The target is the S1 motif domain-containing protein from Spiroplasma.

Target sequence: MGTIVNITITKIVDFGAFCDAEIDGKIYKGLIHISEIADAYVTNVADYVTVGQQMDGYVISVDESKDQAKLSLKRVSQ

Starting antibody Fv, numbered sequentially along its heavy (H:) and light (L:) chains: VH: QITLKESGPTLVKPTQTLTLTCTVSGFSLTEYGVHWIRQPPGKALEWLGVIYMDGSTHYNAAFMSRLTITKDNSKNQVVLTMNNMDPVDTATYYCARGDFFSYALDYWGQGTLVTVSS VL: DIQMTQSPSSLSASVGDRVTITCKASQDVDILLAWYQQKPGKAPKLLIYDAKKRFTGVPDRFSGSGYGTDFTFTISSLQPEDIATYFCQQSVRFPFTFGQGTKLEIK

Structure prediction before any mutation:
Amino acid sequence: MGTIVNITITKIVDFGAFCDAEIDGKIYKGLIHISEIADAYVTNVADYVTVGQQMDGYVISVDESKDQAKLSLKRVSQ
Amino acid sequence: QITLKESGPTLVKPTQTLTLTCTVSGFSLTEYGVHWIRQPPGKALEWLGVIYMDGSTHYNAAFMSRLTITKDNSKNQVVLTMNNMDPVDTATYYCARGDFFSYALDYWGQGTLVTVSS
Amino acid sequence: DIQMTQSPSSLSASVGDRVTITCKASQDVDILLAWYQQKPGKAPKLLIYDAKKRFTGVPDRFSGSGYGTDFTFTISSLQPEDIATYFCQQSVRFPFTFGQGTKLEIK
Repeated sequence: MGTIVNITITKIVDFGAFCDAEIDGKIYKGLIHISEIADAYVTNVADYVTVGQQMDGYVISVDESKDQAKLSLKRVSQ
Repeated sequence: QITLKESGPTLVKPTQTLTLTCTVSGFSLTEYGVHWIRQPPGKALEWLGVIYMDGSTHYNAAFMSRLTITKDNSKNQVVLTMNNMDPVDTATYYCARGDFFSYALDYWGQGTLVTVSS
Repeated sequence: DIQMTQSPSSLSASVGDRVTITCKASQDVDILLAWYQQKPGKAPKLLIYDAKKRFTGVPDRFSGSGYGTDFTFTISSLQPEDIATYFCQQSVRFPFTFGQGTKLEIK
């Protein structure tokens, strides 16, 4: 929560991008919601990320019971 | 307890504008998107659009020229506006919450039947 | 748009029977496939999400499987209260699309 971690984009959907997020040595299923990609209005997720891309992601929250994490791209530089 | 409830007119004349309000409880509109879906009598469900947590929207292209979805986070309300109604738009209209990860529609309102007739 | 095609469109079965419904997507939807139950005059209820995960409170006789374009929904032992229409929905691409439904009856 509130940390920057390495992520790998695994799938692009119209509401965001799924990723693998390494948080404290464990892999979580992450989602970067389309509203968290950029400070600008985003119409197409594929304009910002590509499947297989490795990058930094800001951890918004982690659900340990489901091994899921909510990620942000726009908050990485804030 | 998570609830959604649609309210608004049940009879609309052709060419008129439909306005429906979805009132939500048990979750924050800043944390979940809300979708609108309709079901014409005896037919399949049709997805109309979504309003995201940040207030931005995405509409089904088939309806986007006459469809607007807005919200007021503090009132827990999401509003559907659909212009130029036609008898083919007669349907039960639902609002539903979208799950963050799957975007499955996990909680639905009871629906409201809107009849478009002269 | 991604077309969702269910089969059969209707079926009749006895209490205790195993019931299987299929859903085929016109394009790859990965695992982002949900199944809903809709009883007459009622709103749909989510049963299965992510192709195979049961939603909260859903009995374990309901299950789902599949990946990509071919998905299966199963009721392992039909109960009288399972009379409803069942349909699938993809959430990969807008507009989200639904199958036409499978009407299930008890004979």

Every structure and binding effect described here is a computational prediction, not a measurement.

## Candidate 1: L:F94W

The swap L:F94W, in CDR-L3, is predicted to bind more weakly than the starting design, which is the baseline until a candidate improves on it. Like phenylalanine, tryptophan rests against target D14 (target residues carry no prefix) and hydrogen-bonds to it through the backbone. It also reaches F15. Elsewhere, however, L:R93 loses its salt bridge with D14, H:Y52 leaves I34 and H:S56 leaves Y41, suggesting that the larger ring fits at the expense of other contacts.

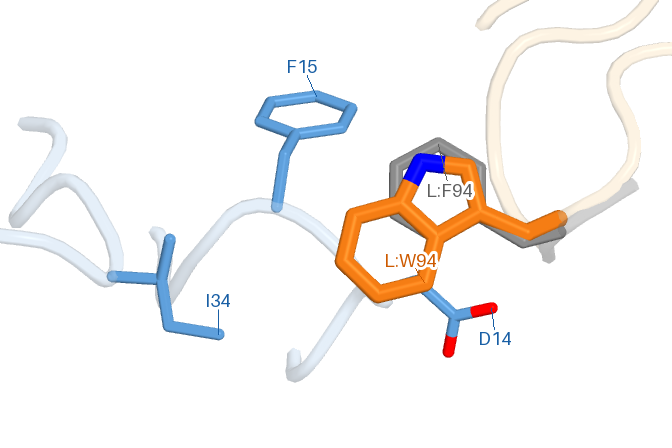
L:F94W beside target D14, F15 and I34, with the old side chain in gray, the new one in orange and target residues in blue. Throughout, dashed lines are the polar contacts of just the one model drawn; the text follows the consensus of the predictions, so the two can differ.

## Candidate 2: L:S91W

With L:S91W, also in CDR-L3, predicted binding is far weaker. Serine only grazes F15, and tryptophan gets no better hold despite its size. Meanwhile H:Y103 loses its hydrogen bond to target H33, and CDR-H2 again gives up contacts with I34 and Y41. The added bulk probably disturbs the arrangement of the binder's loops.

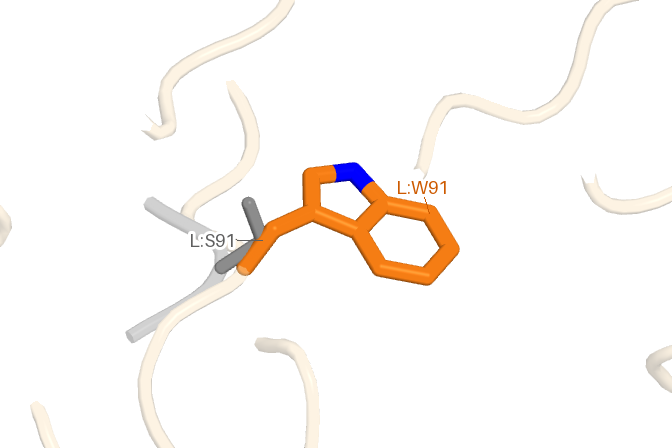
Close-up of the L:S91W swap.

## Candidate 3: H:M53A

H:M53A, in CDR-H2, makes the design less likely to bind, by the model. Methionine lies against H33 on a target strand, whereas alanine has no lasting contact with the target. H:D54 also comes away from S35, and H:Y103 sits less closely against H33. A new salt bridge between L:D50 and K29 apparently does not make up the difference.

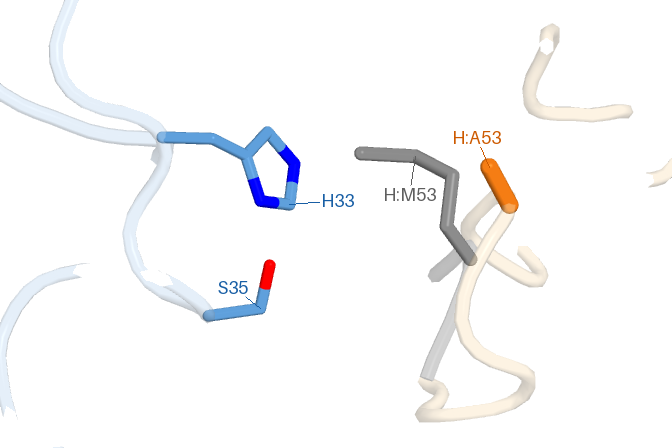
H:M53A with target H33 and S35.

## Candidate 4: L:F96Y

The CDR-L3 swap L:F96Y is predicted to bind much more weakly. Locally it looks attractive, turning a glancing touch on F15 into a solid contact. But H:Y103 loses both its hydrogen bond and its close fit to target H33, and now meets F18. One plausible reading is that making room for the added hydroxyl displaces this heavy-chain tyrosine.

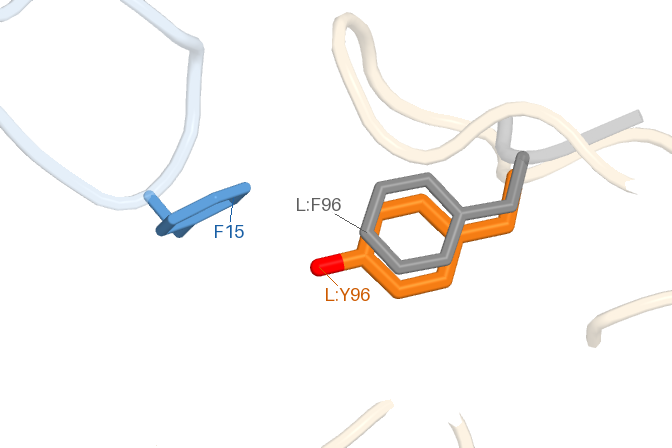
L:F96Y with target F15.

## Candidate 5: L:D30R

After L:D30R in CDR-L1, the design is far less likely to bind, by the model. The aspartate sits against K11, so arginine would bring a positive charge toward a positive target side chain. Repulsion is a reasonable explanation, but the variant cannot be placed reliably on the target, leaving no new contacts to check it against.

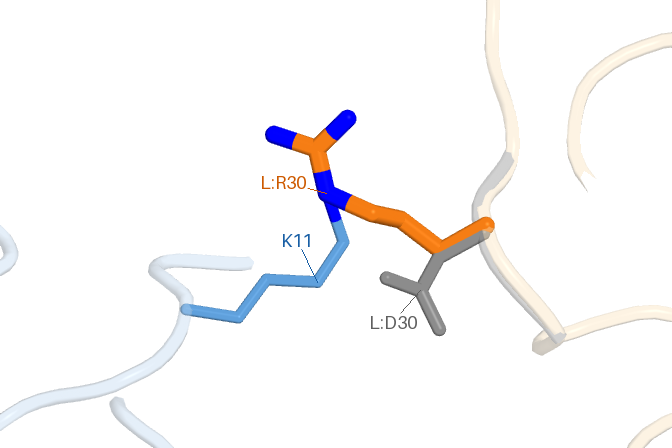
L:D30R laid onto the baseline's pose, with target K11.

## Candidate 6: H:F101V

Predicted binding is weaker with H:F101V, in CDR-H3. The phenylalanine ring spans L31, Q68, A69 and K70 on the target's strands. Valine keeps L31 and Q68 but trades the others for F18 and K29, while neighboring H:F100 slips off L31 and H33. New contacts, including a salt bridge from H:D99 to K66, suggest a shifted loop that cannot replace the broad coverage of the ring.

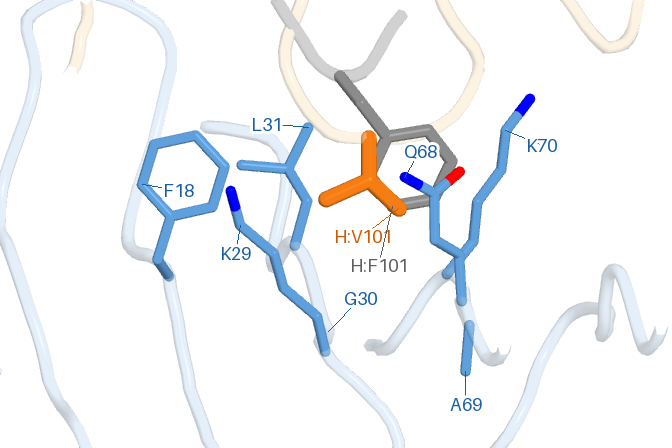
H:F101V among target F18, K29, L31, Q68, A69 and K70.

## Candidate 7: L:L32M

L:L32M, in CDR-L1, leaves predicted binding about the same. Leucine touches F18, and the longer, more flexible methionine touches F15 as well. Either hydrophobic side chain seems adequate for this aromatic patch, and the baseline keeps leucine.

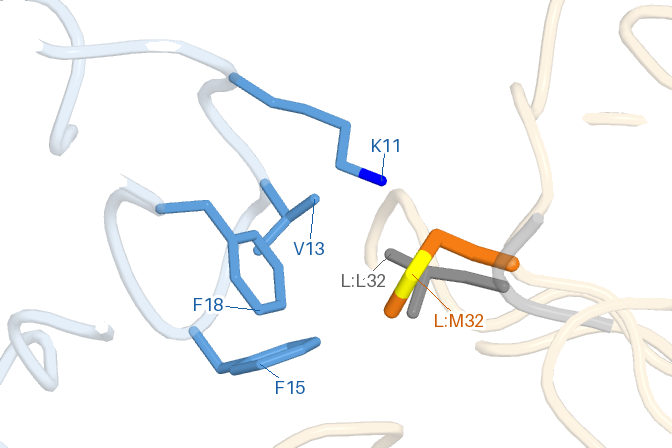
L:L32M with target K11, V13, F15 and F18.

## Candidate 8: L:R93N

The design carrying L:R93N in CDR-L3 is predicted to bind more weakly. Arginine forms a salt bridge with D14 and a hydrogen bond to the backbone of I12. Asparagine still meets D14 and hydrogen-bonds to it, but makes neither of those interactions, and H:S56 loses Y41. The missing charge and shorter reach are the likely causes.

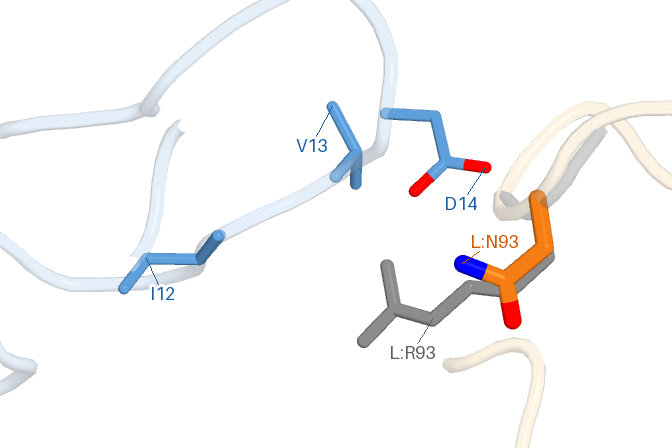
L:R93N with target I12, V13 and D14.

## Candidate 9: H:T57A

With H:T57A in CDR-H2, predicted binding is stronger, and this candidate becomes the baseline. Position H:57 hydrogen-bonds to Y41, in a target loop, through its backbone, which alanine can do just as threonine does. That accounts for the swap being tolerated, but the unchanged contacts do not explain the gain.

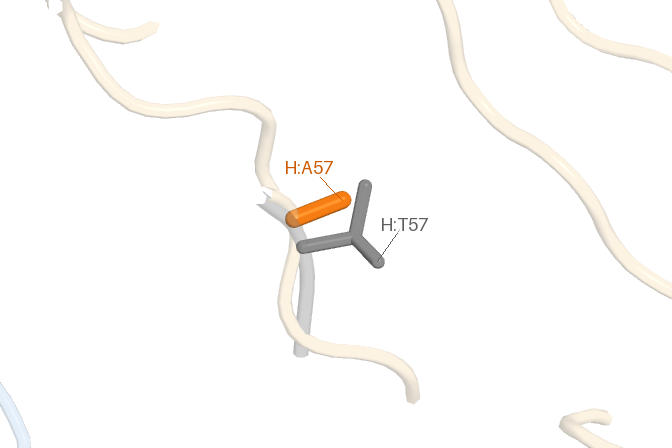
Close-up of the H:T57A swap.

## Candidate 10: H:F100Y

Adding H:F100Y in CDR-H3 gives a design predicted to bind more tightly, so the baseline now carries both H:T57A and H:F100Y. Tyrosine covers L31, H33 and K70, as phenylalanine does. Its hydroxyl may suit these partly polar surroundings, although no new hydrogen bond appears to support that idea.

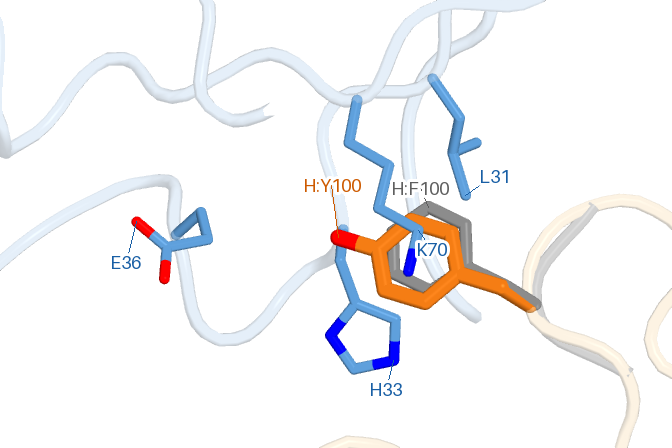
H:F100Y with target L31, H33, E36 and K70.

## Candidate 11: L:R93K

Back in CDR-L3, L:R93K is about as likely to bind as the baseline, by the model. In the current baseline, arginine touches D14 without the salt bridge seen at the start, and lysine does likewise. A long, positive side chain of either kind seems to serve next to this acidic residue. Arginine stays.

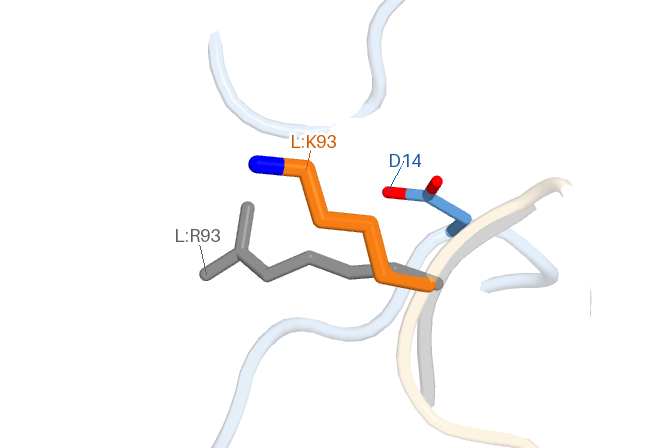
L:R93K with target D14.

## Candidate 12: H:F101L

The CDR-H3 swap H:F101L makes predicted binding much weaker. Leucine holds L31 and Q68 but, like valine, loses A69 and K70, and it picks up nothing in exchange. Together the two swaps suggest that hydrophobicity alone is insufficient here, and that the reach and flat face of phenylalanine matter.

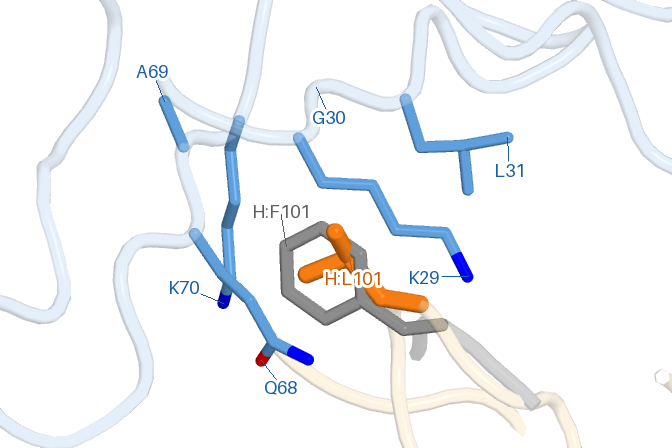
H:F101L among target K29, G30, L31, Q68, A69 and K70.

## Candidate 13: L:Y49F

Predicted binding is essentially unchanged by L:Y49F, a framework swap. Neither ring makes a persistent contact with the target, so removing the hydroxyl presumably has little to disturb. The baseline retains tyrosine.

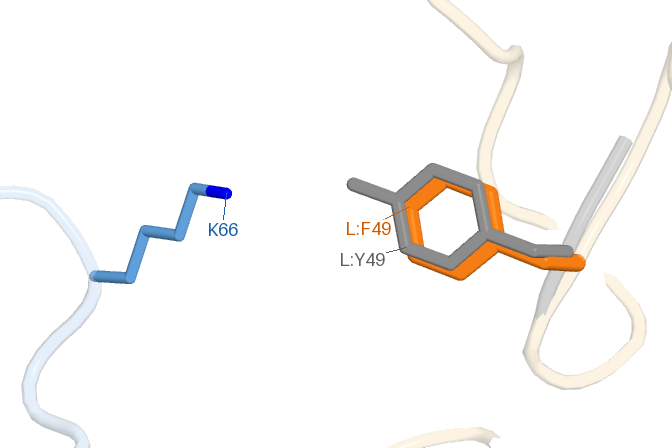
L:Y49F with target K66.

## Candidate 14: L:R93D

L:R93D, in CDR-L3, is far less likely to bind, by the model. Aspartate still touches D14, but now puts negative charge close to negative charge. The series at this position fits an electrostatic explanation: in the predictions, positive lysine is equivalent to arginine, neutral asparagine is worse, and negative aspartate is much worse.

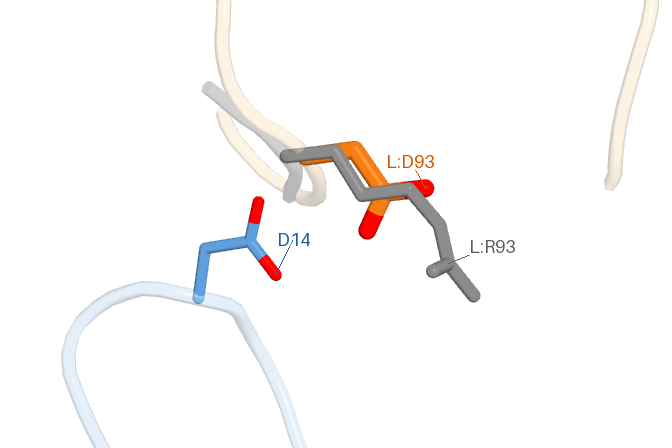
L:R93D with target D14.

## Candidate 15: H:D54S

H:D54S, in CDR-H2, makes no appreciable difference to predicted binding and is not carried forward. Aspartate rests against S35 in a target loop, while the smaller serine only brushes it. This contact therefore seems to contribute little.

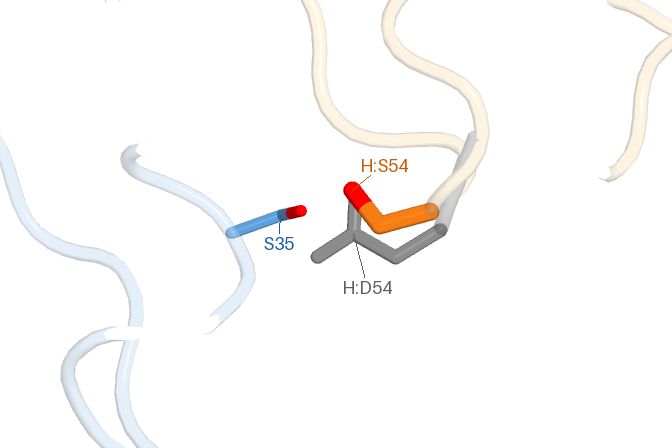
H:D54S with target S35.

## Candidate 16: H:Y100W

With H:Y100W in CDR-H3, the design is predicted to bind far more weakly. Tryptophan keeps L31, H33 and K70, reaches I60 and adds a hydrogen bond to the backbone of L31, so the contacts do not explain the result. The larger ring may be awkward to accommodate. More contact evidently does not guarantee a better prediction.

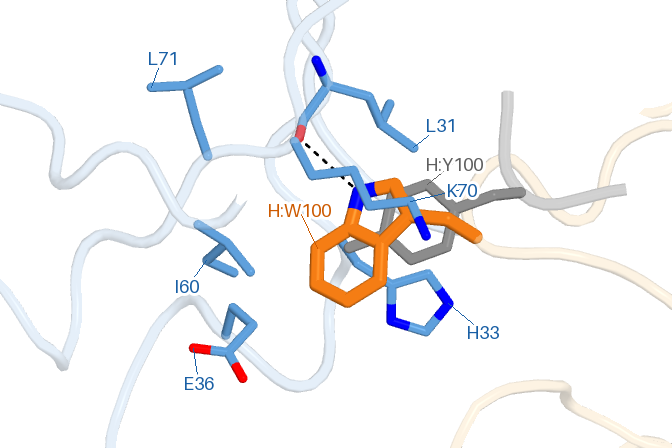
H:Y100W among target L31, H33, E36, I60, K70 and L71.

## Candidate 17: H:Y103F

Predicted binding is much weaker after H:Y103F, in CDR-H3. Tyrosine lies against target F15 and H33 and hydrogen-bonds to the histidine. Phenylalanine touches both and adds L31, but lacks the hydroxyl and loses the bond. Elsewhere, H:H58 gains a contact and a hydrogen bond with Y41, and L:F96 settles against F15. The drop despite these gains suggests that a wholly nonpolar ring is poorly suited to this spot.

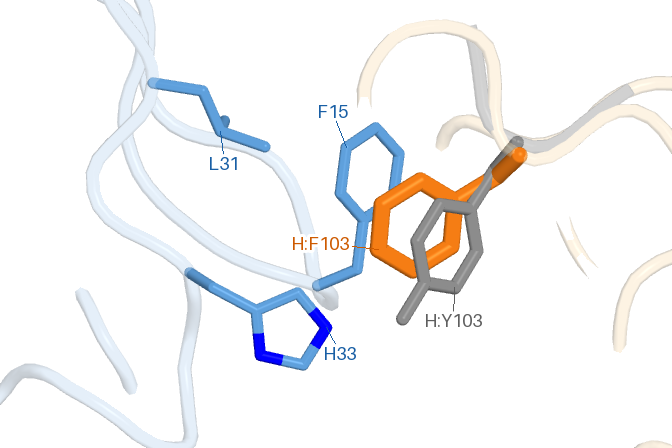
H:Y103F with target F15, L31 and H33.

## Candidate 18: H:Y103E

H:Y103E, at the same CDR-H3 position, is predicted to bind far more tightly and becomes the baseline. Glutamate keeps the contact with F15 but gives up target H33 entirely, so the hydrogen bond to that histidine cannot be essential. H:H58 engages Y41 and L:F96 meets F15, yet both also do so with phenylalanine here, so these gains alone cannot explain the outcome. A preference for a polar tip on a side chain that still reaches F15 would fit all three residues, although the contacts leave the size of the gain unexplained.

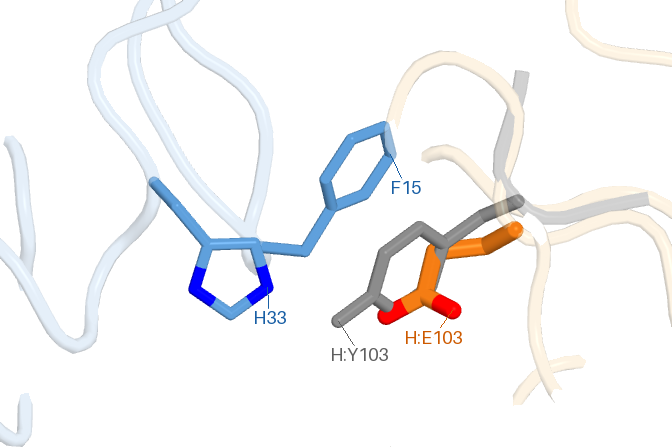
H:Y103E with target F15 and H33.

## What the target wants from a binder

The best design overall combines H:T57A, H:F100Y and H:Y103E with an unchanged light chain. Its predicted binding is far stronger than that of the starting design, and its interface is modelled with confidence.

Final sequence: VH: QITLKESGPTLVKPTQTLTLTCTVSGFSLTEYGVHWIRQPPGKALEWLGVIYMDGSAHYNAAFMSRLTITKDNSKNQVVLTMNNMDPVDTATYYCARGDYFSEALDYWGQGTLVTVSS VL: DIQMTQSPSSLSASVGDRVTITCKASQDVDILLAWYQQKPGKAPKLLIYDAKKRFTGVPDRFSGSGYGTDFTFTISSLQPEDIATYFCQQSVRFPFTFGQGTKLEIK

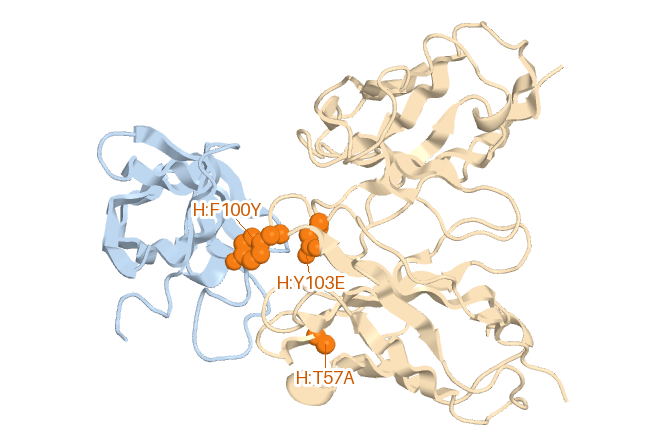
The whole final complex, with the target in pale blue, the binder in pale orange and the side chains changed by H:T57A, H:F100Y and H:Y103E as orange spheres.

The predictions favor aromatic rings of a particular size where CDR-H3 crosses the target's strands: tyrosine at H:100 over L31, H33 and K70, and phenylalanine at H:101 over L31 and Q68 to K70. At H:103, beside F15, they strongly prefer glutamate to tyrosine, and tyrosine to phenylalanine.

In CDR-H2, they favor keeping methionine at H:53 against target H33, which H:Y52 also touches. Alanine suits H:57, whose backbone holds Y41 together with H:H58, while H:54 accepts aspartate or serine.

On the light chain, they favor charges that complement the target, with aspartate at L:30 near K11 and arginine or lysine at L:93 near D14. The backbones of L:V92 and L:F94 also hydrogen-bond to D14. Leucine or methionine at L:32 and phenylalanine at L:96 suit the aromatic patch formed by F15 and F18.

The changes to avoid, by the model, are reversed charges at L:30 and L:93, asparagine at L:93, alanine at H:53, smaller aliphatic side chains at H:101, phenylalanine at H:103 and an added hydroxyl at L:96. Tryptophan is disfavored at L:91, L:94 and H:100, even where it touches more of the target.